# Designing a minibinder against enterobactin synthase component B

Target sequence: MSKQKKALLIIDMINDFDFEMGHVLAEKTEQMTNKILALKQHAFKENWPIIYINDHYGLWKADIQAVMETCKNERSAPILEKMTPSKDNYFLIKPKHSAFYGTALETLLNELGVEDIILTGIAGNICVLFTANDAYMREYNLIVPKDCIASNDDRDNDYALTMMENVLLAKITTAKEITNENQT

Starting binder sequence: SAEEEYQKLLKEFLKLMRQIVRLLLGDDDDDDDDDDDDDDVDYGGLSPAERAEKLKELMPKWNSLMAQF

Computed backbone of the complex, before any changes:
Amino acid sequence: MSKQKKALLIIDMINDFDFEMGHVLAEKTEQMTNKILALKQHAFKENWPIIYINDHYGLWKADIQAVMETCKNERSAPILEKMTPSKDNYFLIKPKHSAFYGTALETLLNELGVEDIILTGIAGNICVLFTANDAYMREYNLIVPKDCIASNDDRDNDYALTMMENVLLAKITTAKEITNENQT
Amino acid sequence: SAEEEYQKLLKEFLKLMRQIVRLLLGDDDDDDDDDDDDDDVDYGGLSPAERAEKLKELMPKWNSLMAQF
Repeated sequence: MSKQKKALLIIDMINDFDFEMGHVLAEKTEQMTNKILALKQHAFKENWPIIYINDHYGLWKADIQAVMETCKNERSAPILEKMTPSKDNYFLIKPKHSAFYGTALETLLNELGVEDIILTGIAGNICVLFTANDAYMREYNLIVPKDCIASNDDRDNDYALTMMENVLLAKITTAKEITNENQT
Repeated sequence: SAEEEYQKLLKEFLKLMRQIVRLLLGDDDDDDDDDDDDDDVDYGGLSPAERAEKLKELMPKWNSLMAQF
């Protein structure tokens, strides 16, 4: 654990997609689940903490199984199948868009000695971007695999990535590039 | 309503993000996904100095808006 300076954050992937344009986001999200799964496998190999930060869906007891059951439907099922947290993963409930706001995330990251954050999840232009902004303000190094974030609109997703790179100083990369860096 | 006010705030945020990105890239992309008149500026027609000046104007708005979320 003394070499662990990176954490993999997975934002709002346990999701019911029950909103206007939810079917669009669900389709885009499903297309990237194998890439996030590859990152989880790599993070496990490298002993990087894996931290889910997820909307509460009214279930403030932080019961992973209850949240997953509440979110399960035809849109979400293929995603949930691959995105189930393991016992070794951390799981946080967030009250707002940013994974830092009103959560134990910063305290947890400090306890784990994390300096680098790999951000993944949905929506890229909302919860992911707001989390990126909070991480930047807290001086974490941001790594964003562009093929592991999704938004309702691809152009808005690209705008969010441009903001992360040019304003929030994130390193924009891909899941494959991260998994090919076996020495880090 | 609170939901309507939230959706207005989100729409304002997305519009601001698009403006900043267009200025950063220097794009004069003609994608008009929004009929609000705040986006009718031809960003490709601005000089580099004009883009830089506009960015200075928008970044405080960005910081203020992000603090509300």

The site on enterobactin synthase component B is mostly helical. One stretch supplies Leu129, Phe130, Asn133 and Met137, and another supplies Arg155, Asp156, Tyr159, Ala160, Thr162, Met163, Asn166 and Val167. Loops add Lys96, His97, Asn125 and Ile126.

The 69-residue binder has two helices joined by an acidic loop, and it begins without a reliable placement on the target. All structures and binding outcomes here are computed estimates, and none has been measured. Each candidate carries substitutions in the binder and is compared with the template, the best design so far.

## The binder's helices and loops

Problem: What do R18K, L25F and M59Q do to the interaction with the target?

Solution: They are predicted to loosen it. Helix 1 keeps a positive charge and gains an aromatic ring, while helix 2 gains a polar amide. Neither design docks convincingly, so contacts cannot explain the decline.

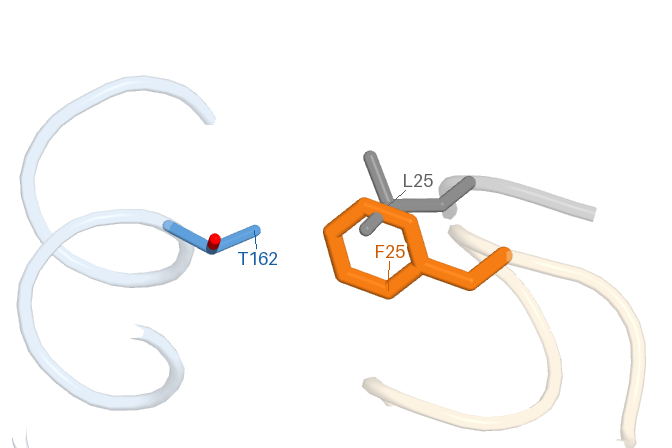
L25F beside target Thr162, with the old side chain gray, the new one orange and target residues blue. The close-ups each come from a single predicted structure, whose polar contacts are dashed; the text goes by what most predictions agree on, which may be fewer bonds.

Problem: If you try F69I, what outcome do you anticipate?

Solution: Essentially no change in predicted binding. The binder's last residue trades its ring for a branched hydrophobic chain, and placement remains uncertain.

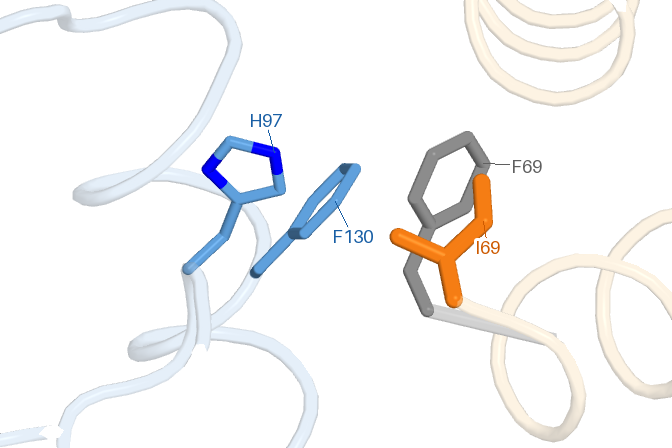
F69I with target His97 and Phe130.

Problem: Would ordering L10V, I20G and M59V give you a better binder?

Solution: No, the prediction is a worse one. All three shrink hydrophobic side chains, and glycine may destabilize helix 1, though no dependable contacts support an explanation.

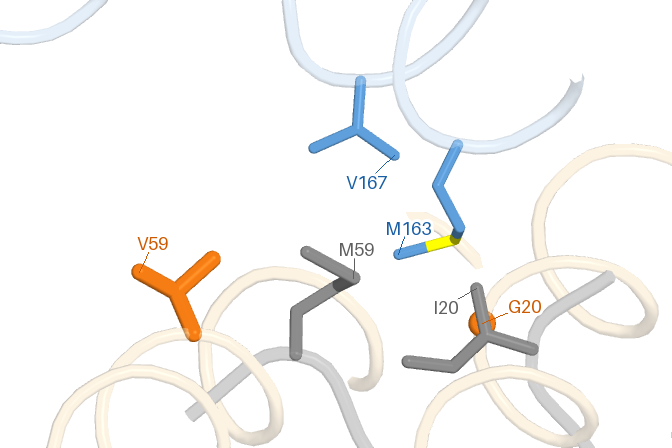
I20G and M59V with target Met163 and Val167.

Problem: In what direction, if any, do L14F, V21M and D31S move binding?

Solution: Predicted binding stays put. Two larger side chains in helix 1 and one less charge in the loop leave the docking unresolved.

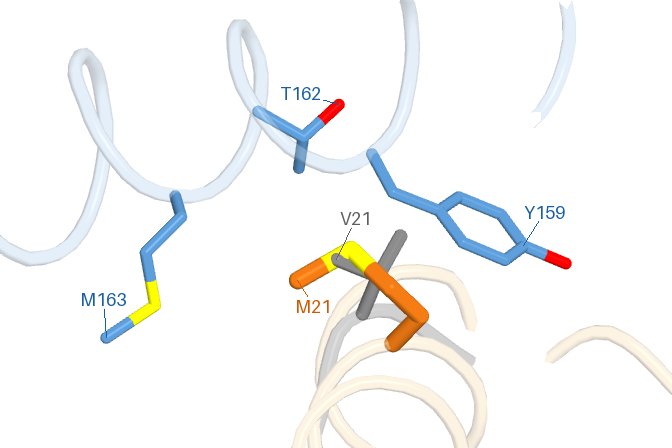
V21M with target Tyr159, Thr162 and Met163.

Problem: Do V21M, D31E and M66H tend to improve or spoil binding?

Solution: In the model, they spoil it. V21M also appears in the preceding neutral candidate, which casts some suspicion on the longer loop acid or the polar histidine in helix 2. Neither is tested alone.

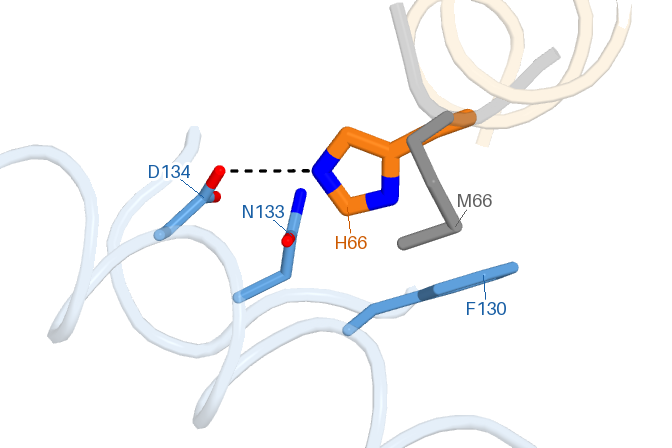
M66H with target Phe130, Asn133 and Asp134.

Problem: What do R18K and L25I do to the interaction?

Solution: Nothing notable is predicted. Both helix 1 substitutions preserve their chemical class, but without a settled pose this says little about either position's needs.

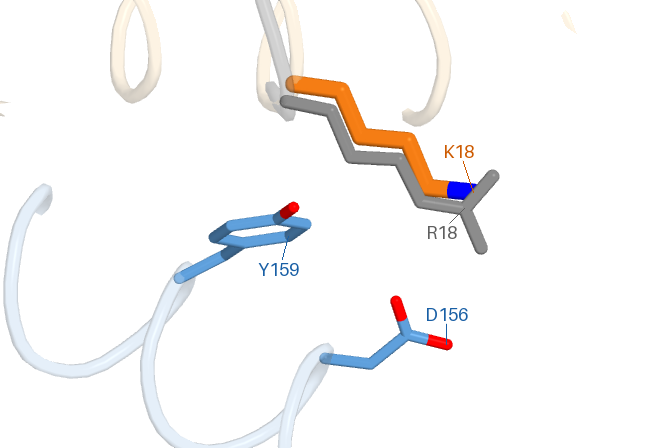
R18K with target Asp156 and Tyr159.

Problem: What do you anticipate from D33M and F69A?

Solution: Computed binding is essentially unchanged. The loop swaps an acid for a hydrophobic chain and the terminus loses its ring, with no clear interface emerging.

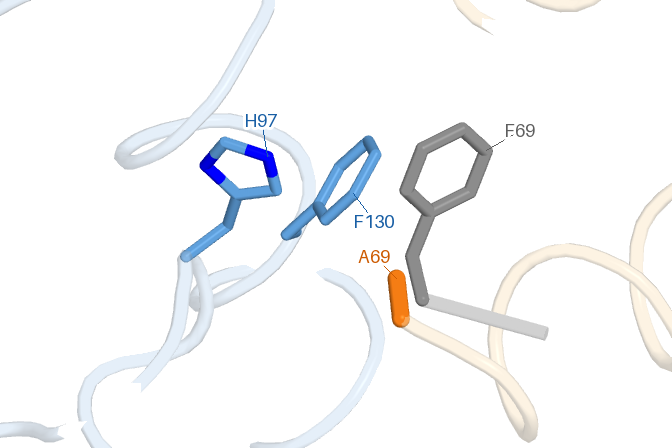
F69A with target His97 and Phe130.

Problem: Would D33N alone give you a better binder?

Solution: No, an equivalent one is expected. Asparagine removes one loop charge while keeping a similar shape, and the binder still has no definite position.

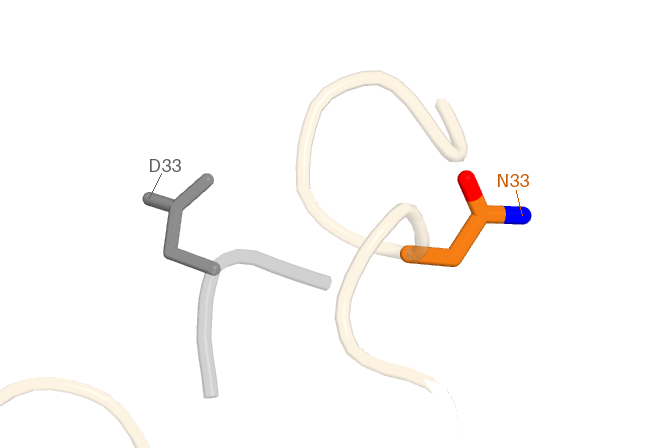
D33N, with the old binder laid onto the new pose and no target residue near enough to draw.

Problem: Which way, if any, do L10I and V21F move binding?

Solution: Downward, by prediction. Helix 1 gains branching at position 10 and bulk at 21, but the docking is too uncertain to reveal a cause.

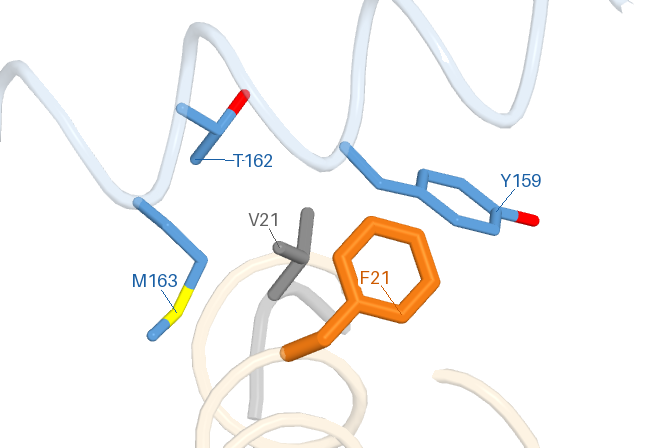
V21F with target Tyr159, Thr162 and Met163.

Problem: Does D33Q tend to improve or spoil binding?

Solution: It seems to do neither in the model. Like asparagine, this longer amide neutralizes one loop charge without settling the pose. The starting design remains the template.

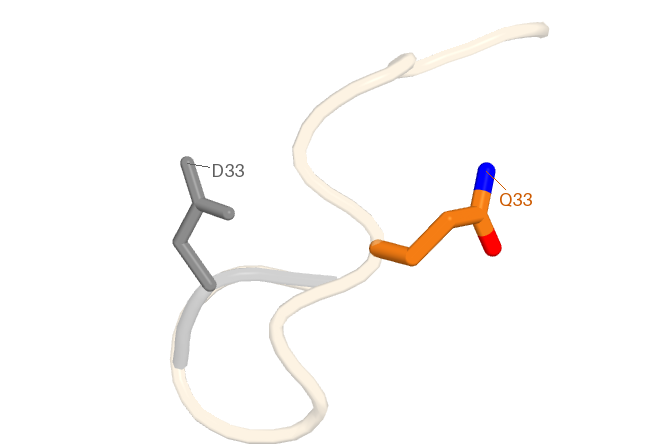
D33Q, with the old binder laid onto the new pose and no target residue within drawing range.

## Along the target's helical face

Problem: What do F13Y and D27E do to the interaction?

Solution: They tighten the predicted interaction, and this candidate becomes the template. A credible pose now appears. Tyr13, in helix 1, lies against target Phe130 and hydrogen-bonds to the backbone of Asn125, which phenylalanine's side chain cannot do. Glu27, in the loop, makes no consistent contact here. The new hydroxyl is a plausible anchor, although the two substitutions are not separated.

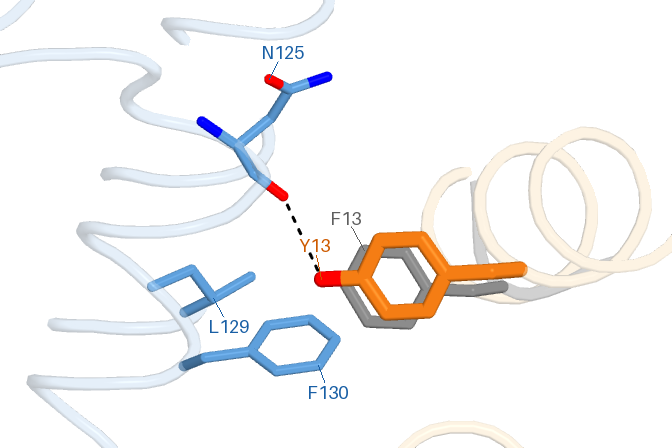
F13Y with target Asn125, Leu129 and Phe130.

Problem: If you try L10N, R18L and V21T, what do you anticipate?

Solution: A large predicted decline, with the pose becoming unreliable. In the template's helix 1, Leu10 grazes target Ile126, Arg18 forms a salt bridge with Asp156 and leans on Tyr159, and Val21 meets Tyr159, Thr162 and Met163. Losing the charge pair and making two hydrophobic positions polar could each contribute.

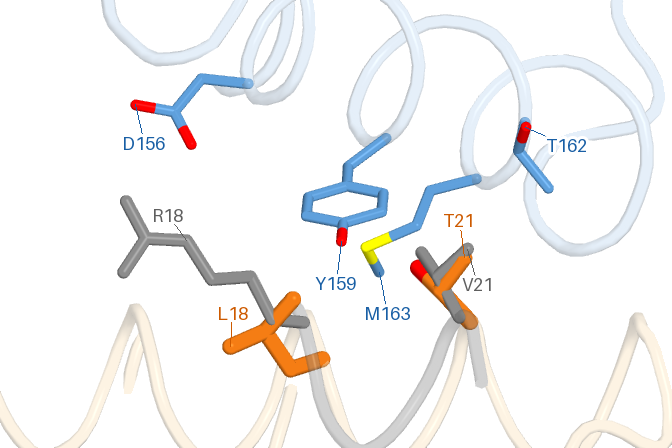
V21T and R18L with target Asp156, Tyr159, Thr162 and Met163.

Problem: Would ordering L24Q and L25W give you a better binder?

Solution: No, a far worse one is predicted. In the template, these helix 1 leucines rest against target Asn166 and Thr162, respectively. The candidate has no trustworthy pose, perhaps because a polar amide or a bulky indole fits poorly where leucine sits.

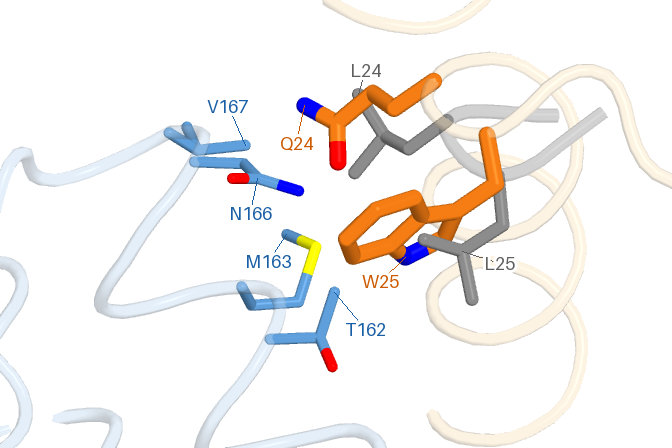
L24Q and L25W with target Thr162, Met163, Asn166 and Val167.

Problem: In what direction, if any, do R18M and M66A move binding?

Solution: Predicted binding moves downward, and placement becomes doubtful again. Methionine cannot reproduce Arg18's salt bridge with target Asp156. In helix 2, alanine is probably too short to cover Phe130 and Asn133 as Met66 does. Either loss may matter.

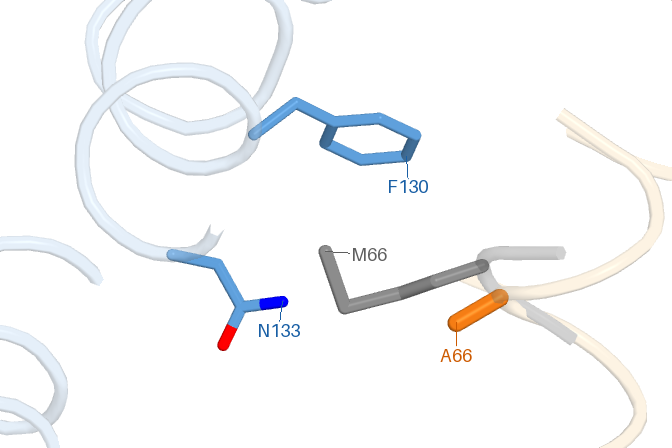
M66A with target Phe130 and Asn133, the variant laid onto the earlier design's pose.

## Around target Tyr159

Problem: Do V21A and F69L tend to improve or spoil binding?

Solution: They greatly improve it in the model, and both enter the template. Ala21 keeps valine's contact with target Tyr159 but gives up Thr162 and Met163. Terminal Leu69 stays against Phe130 and leaves His97. Elsewhere, binder Arg22 gains packing and a hydrogen bond with Tyr159, while Met17 shifts from Tyr159 to Leu129. A smaller residue at 21 may let helix 1 seat better, but Leu69 could share the credit.

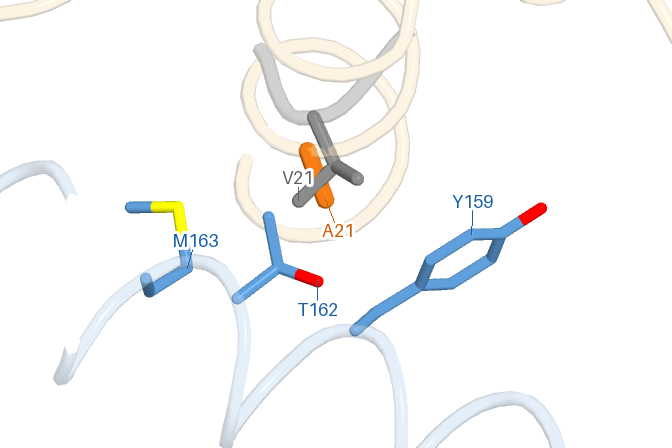
V21A with target Tyr159, Thr162 and Met163.

Problem: What do R18E and R22I do to the interaction?

Solution: They loosen it sharply, according to the prediction. Both helix 1 positions still touch target Tyr159, but Glu18 loses the salt bridge with Asp156 and Ile22 loses the hydrogen bond to Tyr159. Binder Glu27, which in the current template pairs with Arg155 and hydrogen-bonds to Tyr159, loses both links. Removing Arg22's like charge near Arg155 apparently cannot offset the damage to this polar network.

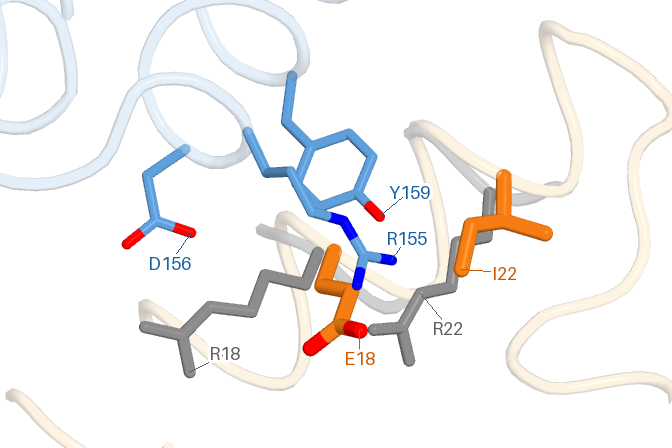
R18E and R22I with target Arg155, Asp156 and Tyr159.

## Around target Met163

Problem: If you try W62L, what do you anticipate?

Solution: An improvement in predicted binding, so Leu62 joins the template. This helix 2 position keeps its contact with target Met163 and releases Leu129. Binder Met17 moves from Leu129 and Ala160 to Tyr159 and Met163, and Leu24 also reaches Met163. The substitution stands alone, so the gain is its own, possibly because removing the bulky indole lets neighboring side chains settle.

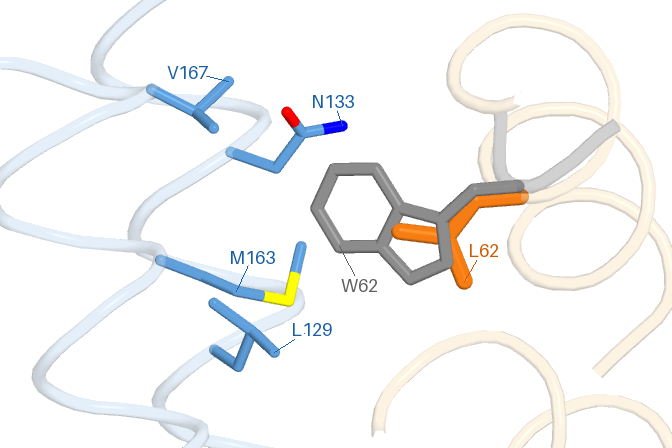
W62L with target Leu129, Asn133, Met163 and Val167.

Problem: Would ordering L24I, L55V and N63W give you a better binder?

Solution: Yes, a better one is predicted, and all three are kept. In helix 2, Trp63 preserves asparagine's hydrogen bond to target Asn133 and adds contact with Met137, while Val55 brushes Val167 where leucine had no steady partner. In helix 1, Ile24 retains Thr162 and Asn166 but leaves Met163 and Val167. Binder Met59 gains Met163, Met17 loses Asp156 and Met163, and Met66 loses Leu129. Tryptophan's combination of a hydrogen-bond donor and a broad nonpolar face may help, though its effect is not isolated.

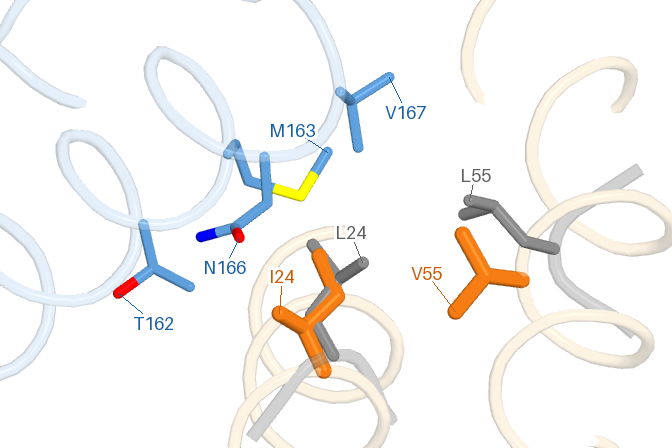
L24I and L55V with target Thr162, Met163, Asn166 and Val167.

## The whole interface

The best design carries F13Y, V21A, L24I, D27E, L55V, W62L, N63W and F69L. Its modelled interface is well defined, and its predicted binding is far better than that of the starting design.

Final binder sequence: SAEEEYQKLLKEYLKLMRQIARLILGEDDDDDDDDDDDDDVDYGGLSPAERAEKVKELMPKLWSLMAQL

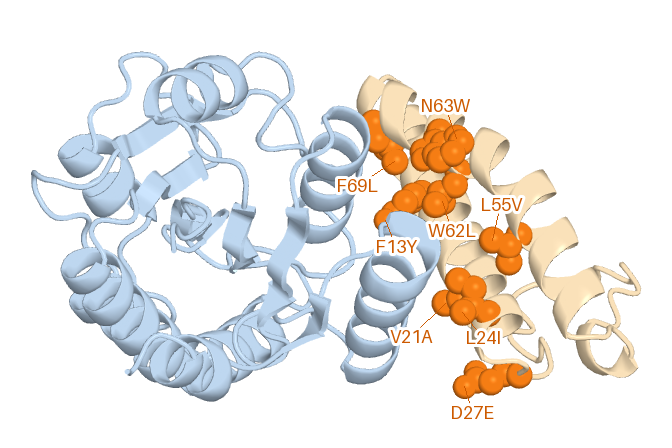
The final complex, with the target pale blue, the binder pale orange and side chains that differ from the start as orange spheres.

Around target Tyr159, the predictions favor packing bordered by complementary charges. Binder Met17, Ala21 and Leu25 surround the ring, Arg22 and Glu27 hydrogen-bond to it, Arg18 pairs with Asp156, and Glu27 pairs with Arg155. Nearby, Thr162, Met163, Asn166 and Val167 take medium-sized hydrophobic side chains, supplied by binder Ile20, Ile24, Leu25 and Met59.

Toward target Phe130, the predictions favor nonpolar cover from binder Tyr13, Met66 and Leu69, alongside aromatic residues that can hydrogen-bond: Tyr6 to His97, Tyr13 to the Asn125 backbone and Trp63 to Asn133.

The models prefer leucine to tryptophan at binder position 62, and they give little reason to vary loop position 33. Less certainly, since the evidence comes from combined substitutions, they favor keeping position 21 small and nonpolar, and avoiding an uncharged or acidic residue at 18, loss of the hydrogen bond at 22, glutamine at 24 with tryptophan at 25, and a shortened side chain at 66.